# Designing a helical minibinder against a DUF982 domain-containing protein

The target is a DUF982 domain-containing protein from Rhodobacterales; the sequence used may be one domain of it.

Target sequence: MSIVSRTDAMVECALELLLHDAGPKMDVVKILVNRWPEATGLQLMVALIGAANAIEQVYAVGSPARLDADRAIRRAVLLSLDLYALESRGISPARGRDLLAFWGEEASEAGSDSP

Starting binder: MDERFEEIKELVERGEDEEKAADLLIDYLIYRIAREYREEEFREFVGLSLEELEEILRRAFRPYARRRR

In silico complex, binder last:
Amino acid sequence: MSIVSRTDAMVECALELLLHDAGPKMDVVKILVNRWPEATGLQLMVALIGAANAIEQVYAVGSPARLDADRAIRRAVLLSLDLYALESRGISPARGRDLLAFWGEEASEAGSDSP
Amino acid sequence: MDERFEEIKELVERGEDEEKAADLLIDYLIYRIAREYREEEFREFVGLSLEELEEILRRAFRPYARRRR
């Protein structure tokens, strides 16, 4: 008997989104955190990197799907920047709901800080 | 099949060795980036050196590593 773990479910969700969502405006991480607001930054990183690994297991170098694996790795790098920002603000360990709040706050601030 | 990553995934799932999981994940991600990108290419897409990214990762996951500071 197998129990599907949250980690496995998140990897599968990320994989499906990467392979079937061709739009550059779709943020896989935003979807993941809406489904799993309690997921930690570590679990989110595992989901992205795990999805990239899964793609690389199935698709050969040169396949268009390898771009989706690359996109996942790039997104993991960008996620680490957000997690660092949250840690610097004393939010540790950061969770999906903290990221959602952070992105909403950041969007508001980005519109007005220039002198 | 990547045995290093499967170990990381299991540690994260269990939640008991989060310090170890974070350390291994950081090493794994840095290793992948170093192999997949030239330094110029990586800096162009993220604006950081690999060394800077590693420091960011270690600070971002500091709670899991029992805060070294």

All the binding outcomes described here are computational predictions, and the structures are computed models too; nothing was measured in an experiment.

## Helix 4 and the target's Val77–Tyr84 stretch

Trial 1 made two edits on helix 4 of the binder, L53V + L57R. In the starting design, Leu53 sat against the target's Val77 and Leu57 against its Ser80. The pair was disfavored by the calculation, so the starting design remained the running best. Neither Val53 nor Arg57 held a steady contact with the target. Nearby, Ile56 lost Tyr84, Ala60 lost Leu83 and Phe61 lost Gly41, while helix 2 picked up a few nonpolar contacts. A likely reason is that a shorter side chain and a charged one replaced two greasy ones, though the trial cannot divide the blame.

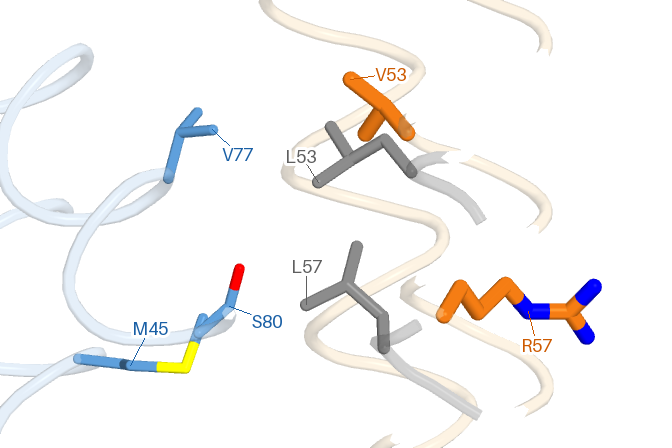
Close-up of L53V and L57R, with the old side chains in gray, the new ones in orange and the target's Met45, Val77 and Ser80 in blue. Here and below, any dashes link polar atoms that lie close in one sampled model; the description keeps to bonds found in a majority of the models.

Trial 2 tested R59K, also on helix 4. Arg59 lay against the target's Tyr84. The edit was predicted to be harmless, with no real change in either direction, and it was not carried forward. Lys59 kept the contact with Tyr84, although the binder's Phe61 lost its touch on Met45. Both side chains are long and positively charged, which probably explains why one could stand in for the other.

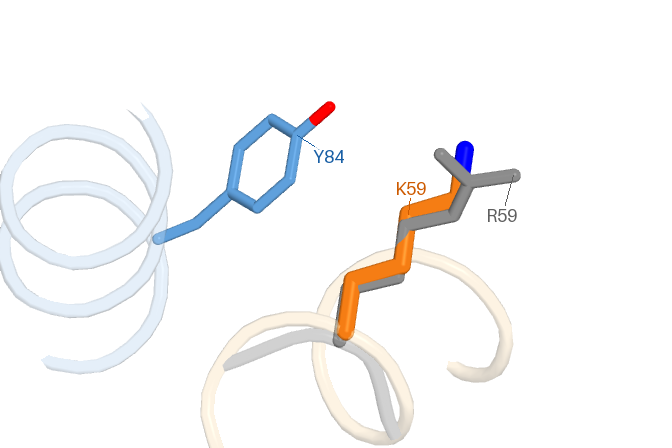
Close-up of R59K beside the target's Tyr84.

Trial 3 returned to position 53 with L53Y. Leu53 had a single target contact, with Val77. This time the calculation favored the edit, and the design carrying Tyr53 became the running best. Tyr53 still rested on Val77, reached Leu81 as well, and formed a hydrogen bond to Ser80; the neighboring Leu57 lost its contact with Ser80. The inference is that tyrosine suits a spot where nonpolar residues and a serine lie side by side, because it offers both a broad ring and a hydroxyl.

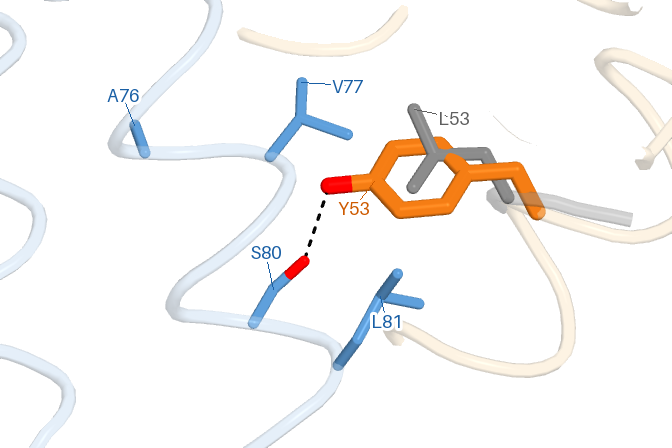
Close-up of L53Y with the target's Ala76, Val77, Ser80 and Leu81.

## The binder's N-terminus and the loop after helix 2

Trial 4 combined F5Y + Y37F, in effect adding a hydroxyl at one site and removing one at another. Phe5, on helix 1, nestled against the target's Val46, Ile49 and Gly50. Tyr37, in the loop after helix 2, hydrogen-bonded to Asp70 and lay against Arg74. The modelled interaction came out about as strong as before, and the running best stood. Tyr5 kept all three of its neighbors and its side chain added a hydrogen bond to the backbone of Val46; Phe37 kept Arg74 but lost the bond to Asp70. The gain and the loss may have offset each other, but the two edits were not separated.

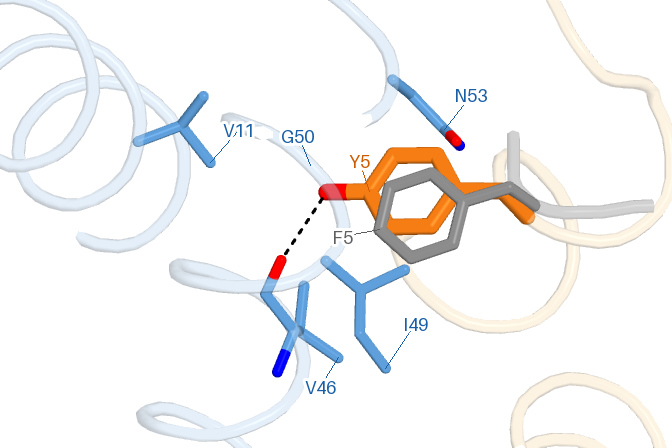
Close-up of F5Y with the target's Val11, Val46, Ile49, Gly50 and Asn53.

Trial 5 changed the first residue of the binder, M1Y. Met1 had no steady contact with the target. The edit was expected to reduce affinity, and it was dropped. Tyr1 did not find a steady contact either, and the one new interaction, a salt bridge from the binder's Glu41 to the target's Arg74, would not be expected to hurt. The contacts do not explain this result.

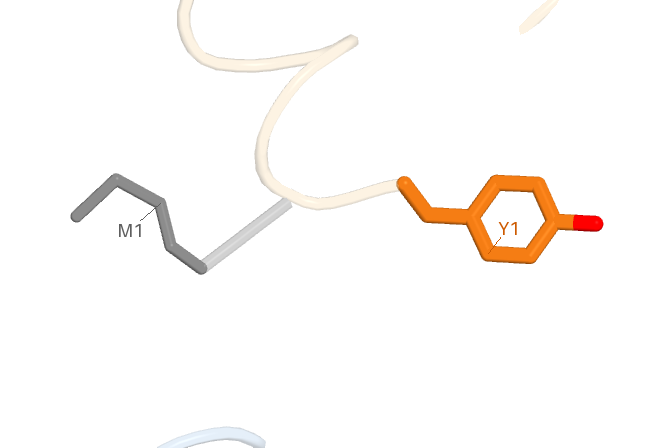
Close-up of M1Y, with the old binder laid onto the new pose and no target residue close enough to be drawn.

## Helix 4 again, and the acidic patch facing helix 2

Trial 6 trimmed a side chain on helix 4 with I56V. Ile56 touched the target's Leu81 and Tyr84. The calculation was indifferent to the edit, which was not kept. Val56 held on to Tyr84 but let go of Leu81. Since the side chain remained nonpolar and only slightly smaller, a neutral result is unsurprising.

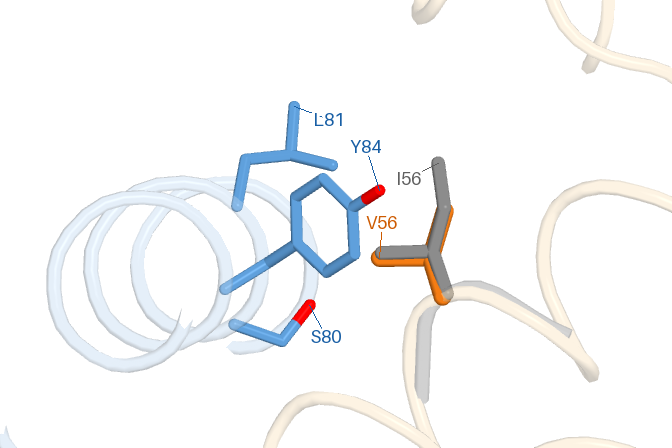
Close-up of I56V with the target's Ser80, Leu81 and Tyr84.

Trial 7 reversed a charge on helix 2 with E36R. Glu36 sat near two target residues of the same negative charge, Glu56 and Asp70. Predicted affinity hardly moved, so the running best still had Glu36. Arg36 did form a salt bridge with Asp70, replacing repulsion with attraction. On charge alone one might expect a gain, and the contacts do not show why none appeared.

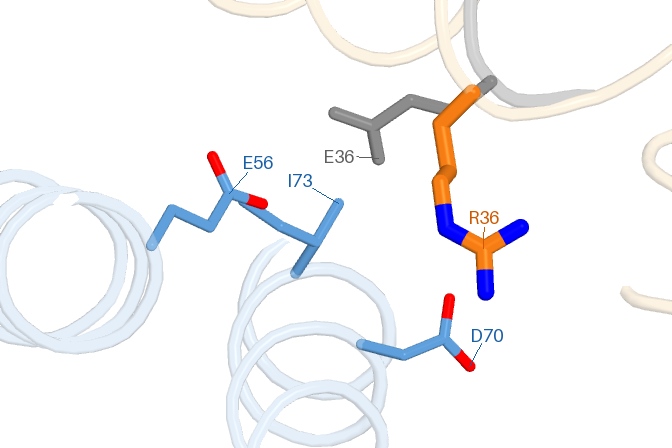
Close-up of E36R with the target's Glu56, Asp70 and Ile73.

## Helices 1 and 3: aromatic side chains at the surface

Trial 8 was F5L, on helix 1. Phe5 still occupied its place against the target's Val46, Ile49 and Gly50. The modelled interaction got weaker, and phenylalanine stayed. Leu5 touched Ile49 and Asn53 but lost Val46 and Gly50. Around it, Val12 lost Val46, and both Tyr28 and Arg32 lost their hydrogen bonds to Asn53. Leucine is smaller than phenylalanine and has no ring, so it probably covered this patch less well.

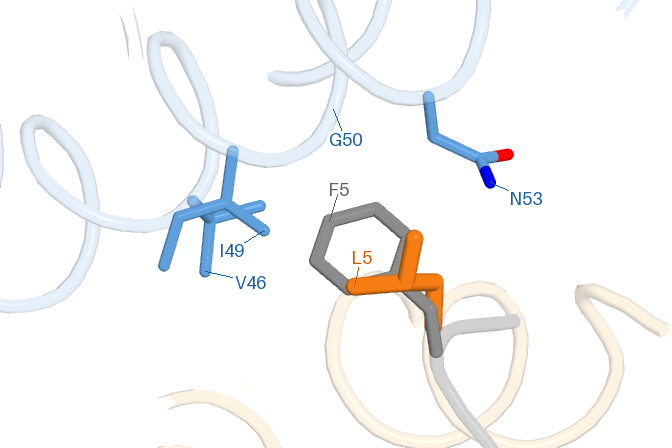
Close-up of F5L with the target's Val46, Ile49, Gly50 and Asn53.

Trial 9 placed a charge on helix 3 with F45K. Phe45 lay against the target's Arg74, Val77 and Leu78. The edit was predicted to be harmful and went no further. Lys45 kept only Arg74, a residue of its own positive charge, and gave up Val77 and Leu78. Swapping a nonpolar ring for a positive charge beside an arginine is the likely cause.

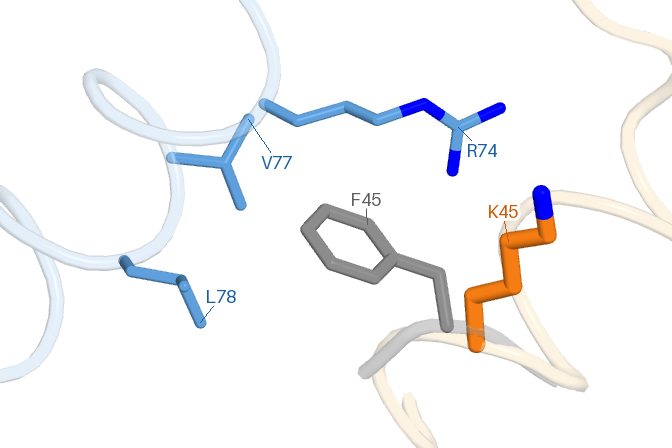
Close-up of F45K with the target's Arg74, Val77 and Leu78.

Trial 10 paired F5Y + I8M, both on helix 1. Phe5 had its usual three neighbors, while Ile8 only grazed the target's Val46. The pair was disfavored. Yet Tyr5 again kept Val46, Ile49 and Gly50 and hydrogen-bonded to the backbone of Val46, and Met8 made fuller contact with Val46 than isoleucine had. Nothing in these contacts accounts for the loss, and the trial does not show which edit caused it.

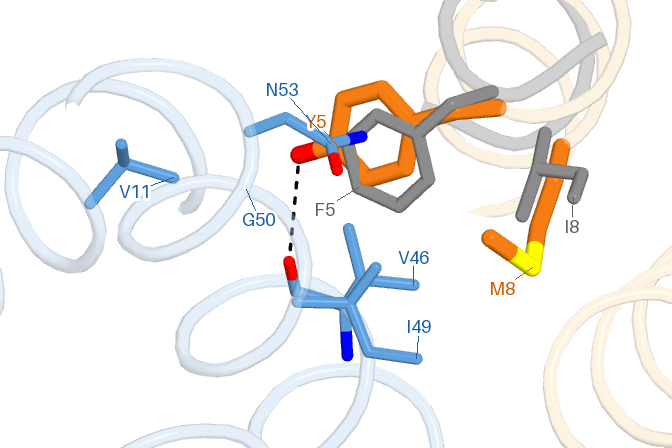
Close-up of F5Y and I8M with the target's Val11, Val46, Ile49, Gly50 and Asn53.

## Polar contacts on helices 1 and 2

Trial 11 joined E13D + R32Q. Glu13, on helix 1, was hydrogen-bonded to the target's Ser5 and Thr7 and lay against both. Arg32, on helix 2, combined a hydrogen bond to Asn53, a salt bridge with Glu56 and contact with Ile73. Together the edits were expected to reduce affinity, and both were set aside. Asp13 still hydrogen-bonded to Ser5 and Thr7 but no longer lay against them; Gln32 retained only a hydrogen bond to Glu56. The neutral glutamine cannot form a salt bridge, which may explain part of the loss, though aspartate came with it.

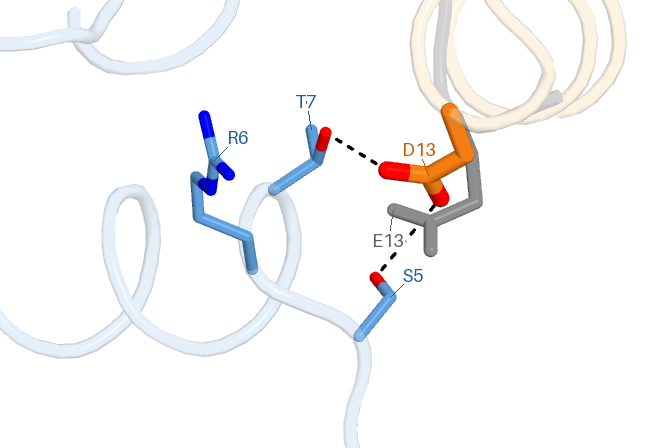
Close-up of E13D with the target's Ser5, Arg6 and Thr7.

## Between helix 2 and helix 4

Trial 12 combined A22L + L57I. Ala22, on helix 2, touched the target's Leu42, and Leu57, on helix 4, made only a marginal contact with Ser80. The calculation disfavored the pair heavily. Leu22 still met Leu42, and Ile57 sat more firmly on Ser80, but helix 4 suffered elsewhere: Ile56 lost Leu81, Arg59 lost Tyr84 and Ala60 lost Leu83. The added bulk at position 22 may have disturbed the fit, but the trial cannot say which edit was responsible.

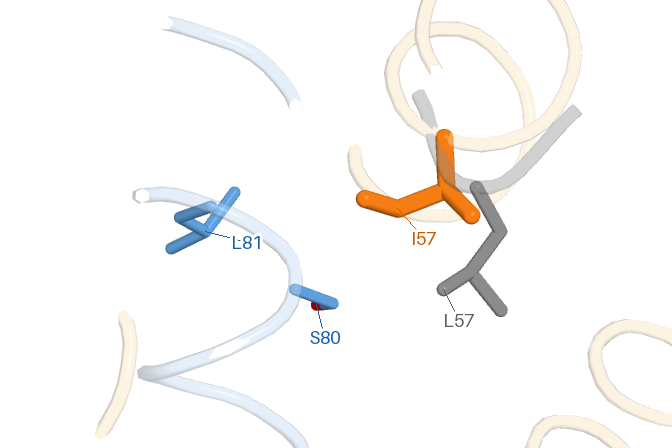
Close-up of L57I with the target's Ser80 and Leu81.

Trial 13 was I56L. Ile56 again spanned the target's Leu81 and Tyr84. The result was level with the running best, which was left as it was. Leu56 kept both contacts, as might be expected from a nonpolar side chain of the same size.

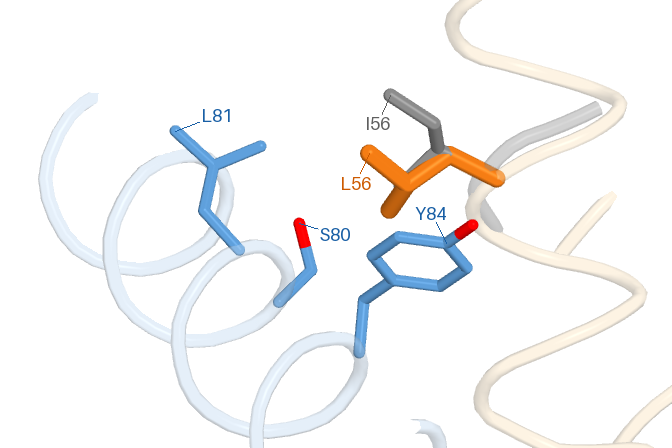
Close-up of I56L with the target's Ser80, Leu81 and Tyr84.

## The N-terminus and the acidic patch together

Trial 14 combined M1S + E36R. Met1 had no steady target contact, and Glu36 still faced the like charges of Glu56 and Asp70. The pair was predicted to be helpful, and the design with both edits became the running best. Arg36 made its salt bridge with Asp70, Ser1 brushed Gln57, and Leu29 gained contact with Ile49. Relief of charge repulsion is a plausible contributor, but E36R alone had been neutral in trial 7 and M1S was never tried alone, so the gain belongs to the pair.

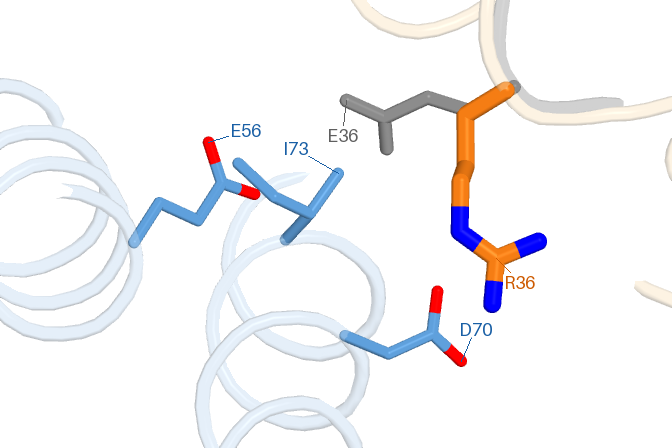
Close-up of E36R with the target's Glu56, Asp70 and Ile73.

## The nonpolar center: helices 2, 4 and 1

Trial 15 was L29R, in the middle of helix 2. Leu29 rested on the target's Ile49. The modelled interaction became far weaker. Arg29 hydrogen-bonded to the backbone of Ile73, but the whole pose shifted: Phe42 lost Val77, Phe45 lost Leu78 and Tyr53 lost Leu81. Most likely, a charged side chain was poorly suited to this nonpolar setting, and one hydrogen bond did not make up for it.

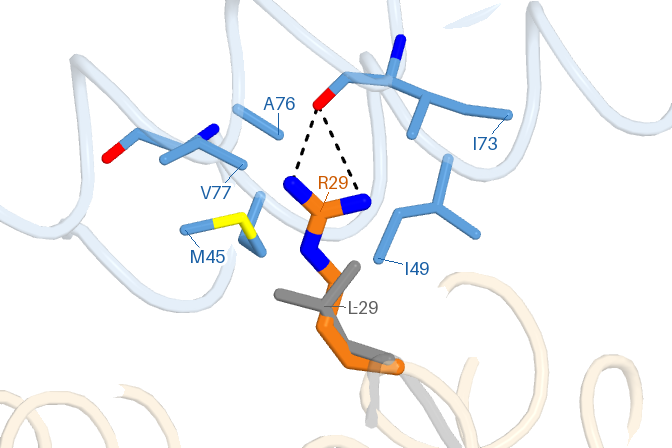
Close-up of L29R with the target's Met45, Ile49, Ile73, Ala76 and Val77.

Trial 16 made A21G + F61N. Ala21, on helix 2, just grazed the target's Leu42, while Phe61, near the end of helix 4, covered Leu42 and Leu83. The calculation came down against the pair. Gly21 grazed Leu42 as alanine had, but Asn61 had no steady contact at all. Losing a large ring to a small polar side chain is the likelier cause, although the edits were not tested apart.

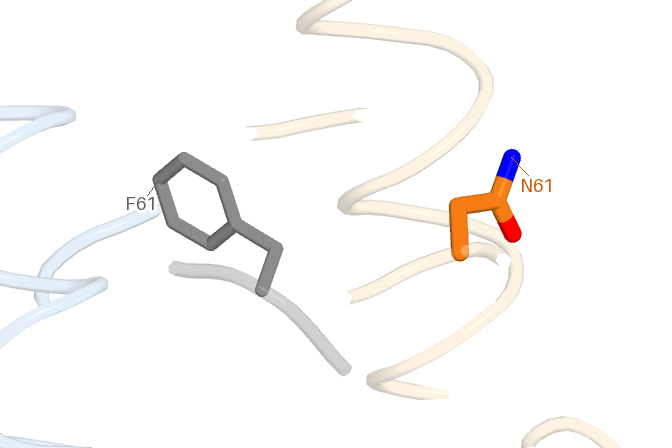
Close-up of F61N, with the old binder laid onto the new pose and no target residue close enough to be drawn.

Trial 17 enlarged a helix 1 residue with V12W. Val12 fitted against the target's Leu42, Gln43 and Val46. The edit was predicted to be harmful. Trp12 reached Thr40 and kept Leu42 and Gln43, but lost Val46, while Leu25 moved from Met45 to Val46. Tryptophan was probably too bulky for a place that valine fitted.

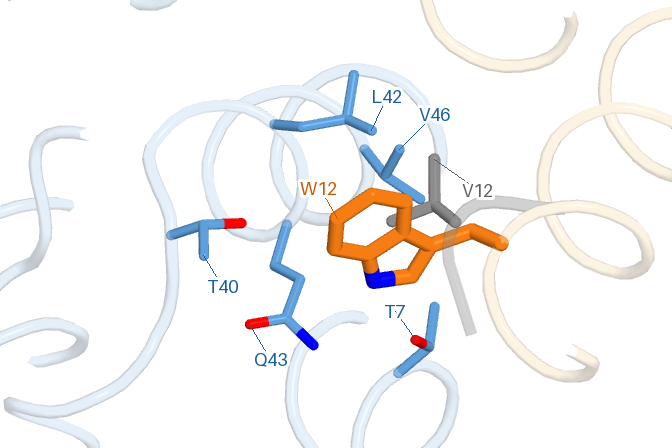
Close-up of V12W with the target's Thr7, Thr40, Leu42, Gln43 and Val46.

Trial 18 tested L57H alone. Leu57 made only a slight contact with the target's Ser80. The edit was expected to reduce affinity. His57 had no steady contact, and Phe45 lost Leu78, Arg59 lost Tyr84 and Phe61 lost Leu42. Histidine's greater polarity may be to blame, though the direct contact lost was small.

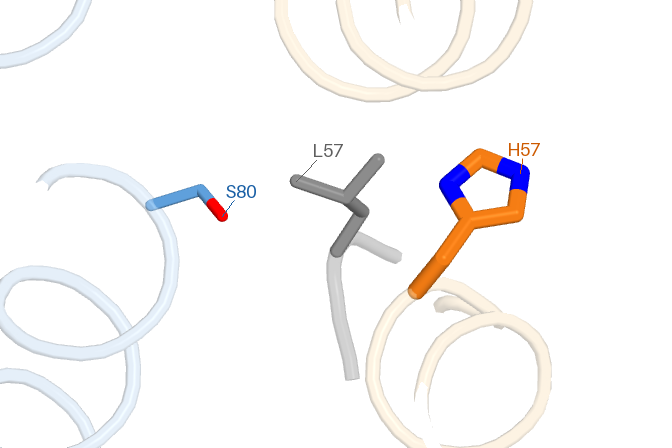
Close-up of L57H beside the target's Ser80.

Trial 19 paired F5Y + I33V. Phe5 held its three target neighbors, and Ile33, on helix 2, only skimmed Val77. The calculation saw no meaningful difference, and the running best was unchanged. Tyr5 repeated its contacts and its hydrogen bond to the backbone of Val46, and Val33 skimmed Val77 as before. Small changes elsewhere, including Leu29 losing Ile49, gave no clear direction.

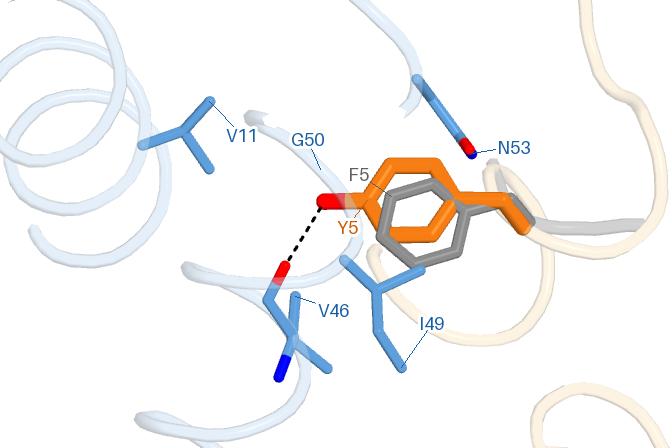
Close-up of F5Y with the target's Val11, Val46, Ile49, Gly50 and Asn53.

The best design overall was therefore the one from trial 14, which carries L53Y, M1S and E36R and is predicted to bind far better than the start.

Final binder: SDERFEEIKELVERGEDEEKAADLLIDYLIYRIARRYREEEFREFVGLSLEEYEEILRRAFRPYARRRR

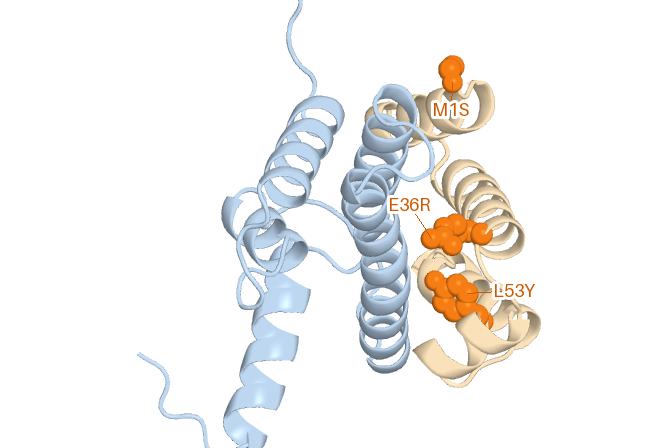
The whole final complex, with the target in pale blue, the binder in pale orange and the side chains that differ from the start as orange spheres.

## What this target wants from a binder

The predictions favor a broad nonpolar face with polar contacts around it. On helix 1, position 5 wants an aromatic ring: leucine was worse, while tyrosine was neutral in two pairs and part of a losing third. Position 12 favors valine over tryptophan. On helix 2, position 29 should stay nonpolar, since arginine there was strongly disfavored. On helix 3, position 45 wants phenylalanine rather than lysine beside the target's Arg74.

On helix 4, tyrosine at 53 is the clearest single gain, meeting Val77, Ser80 and Leu81. Position 56 accepts isoleucine, leucine or valine, and position 59 accepts arginine or lysine. Leucine is the safest choice at 57: histidine was worse alone, and arginine and isoleucine each appeared in losing pairs. Phenylalanine at 61 also looks worth keeping, though its replacement was tested only alongside another edit.

Near the target's Glu56 and Asp70, positive charge makes sense. Arginine at 36 was neutral alone and helpful alongside serine at position 1, where tyrosine was disfavored. Glu13 and Arg32 are best left in place, with the caution that they were changed only together. Above all, the predictions favor keeping charge out of the nonpolar center, and they give no support to assuming that a new contact, or a bigger side chain, will help.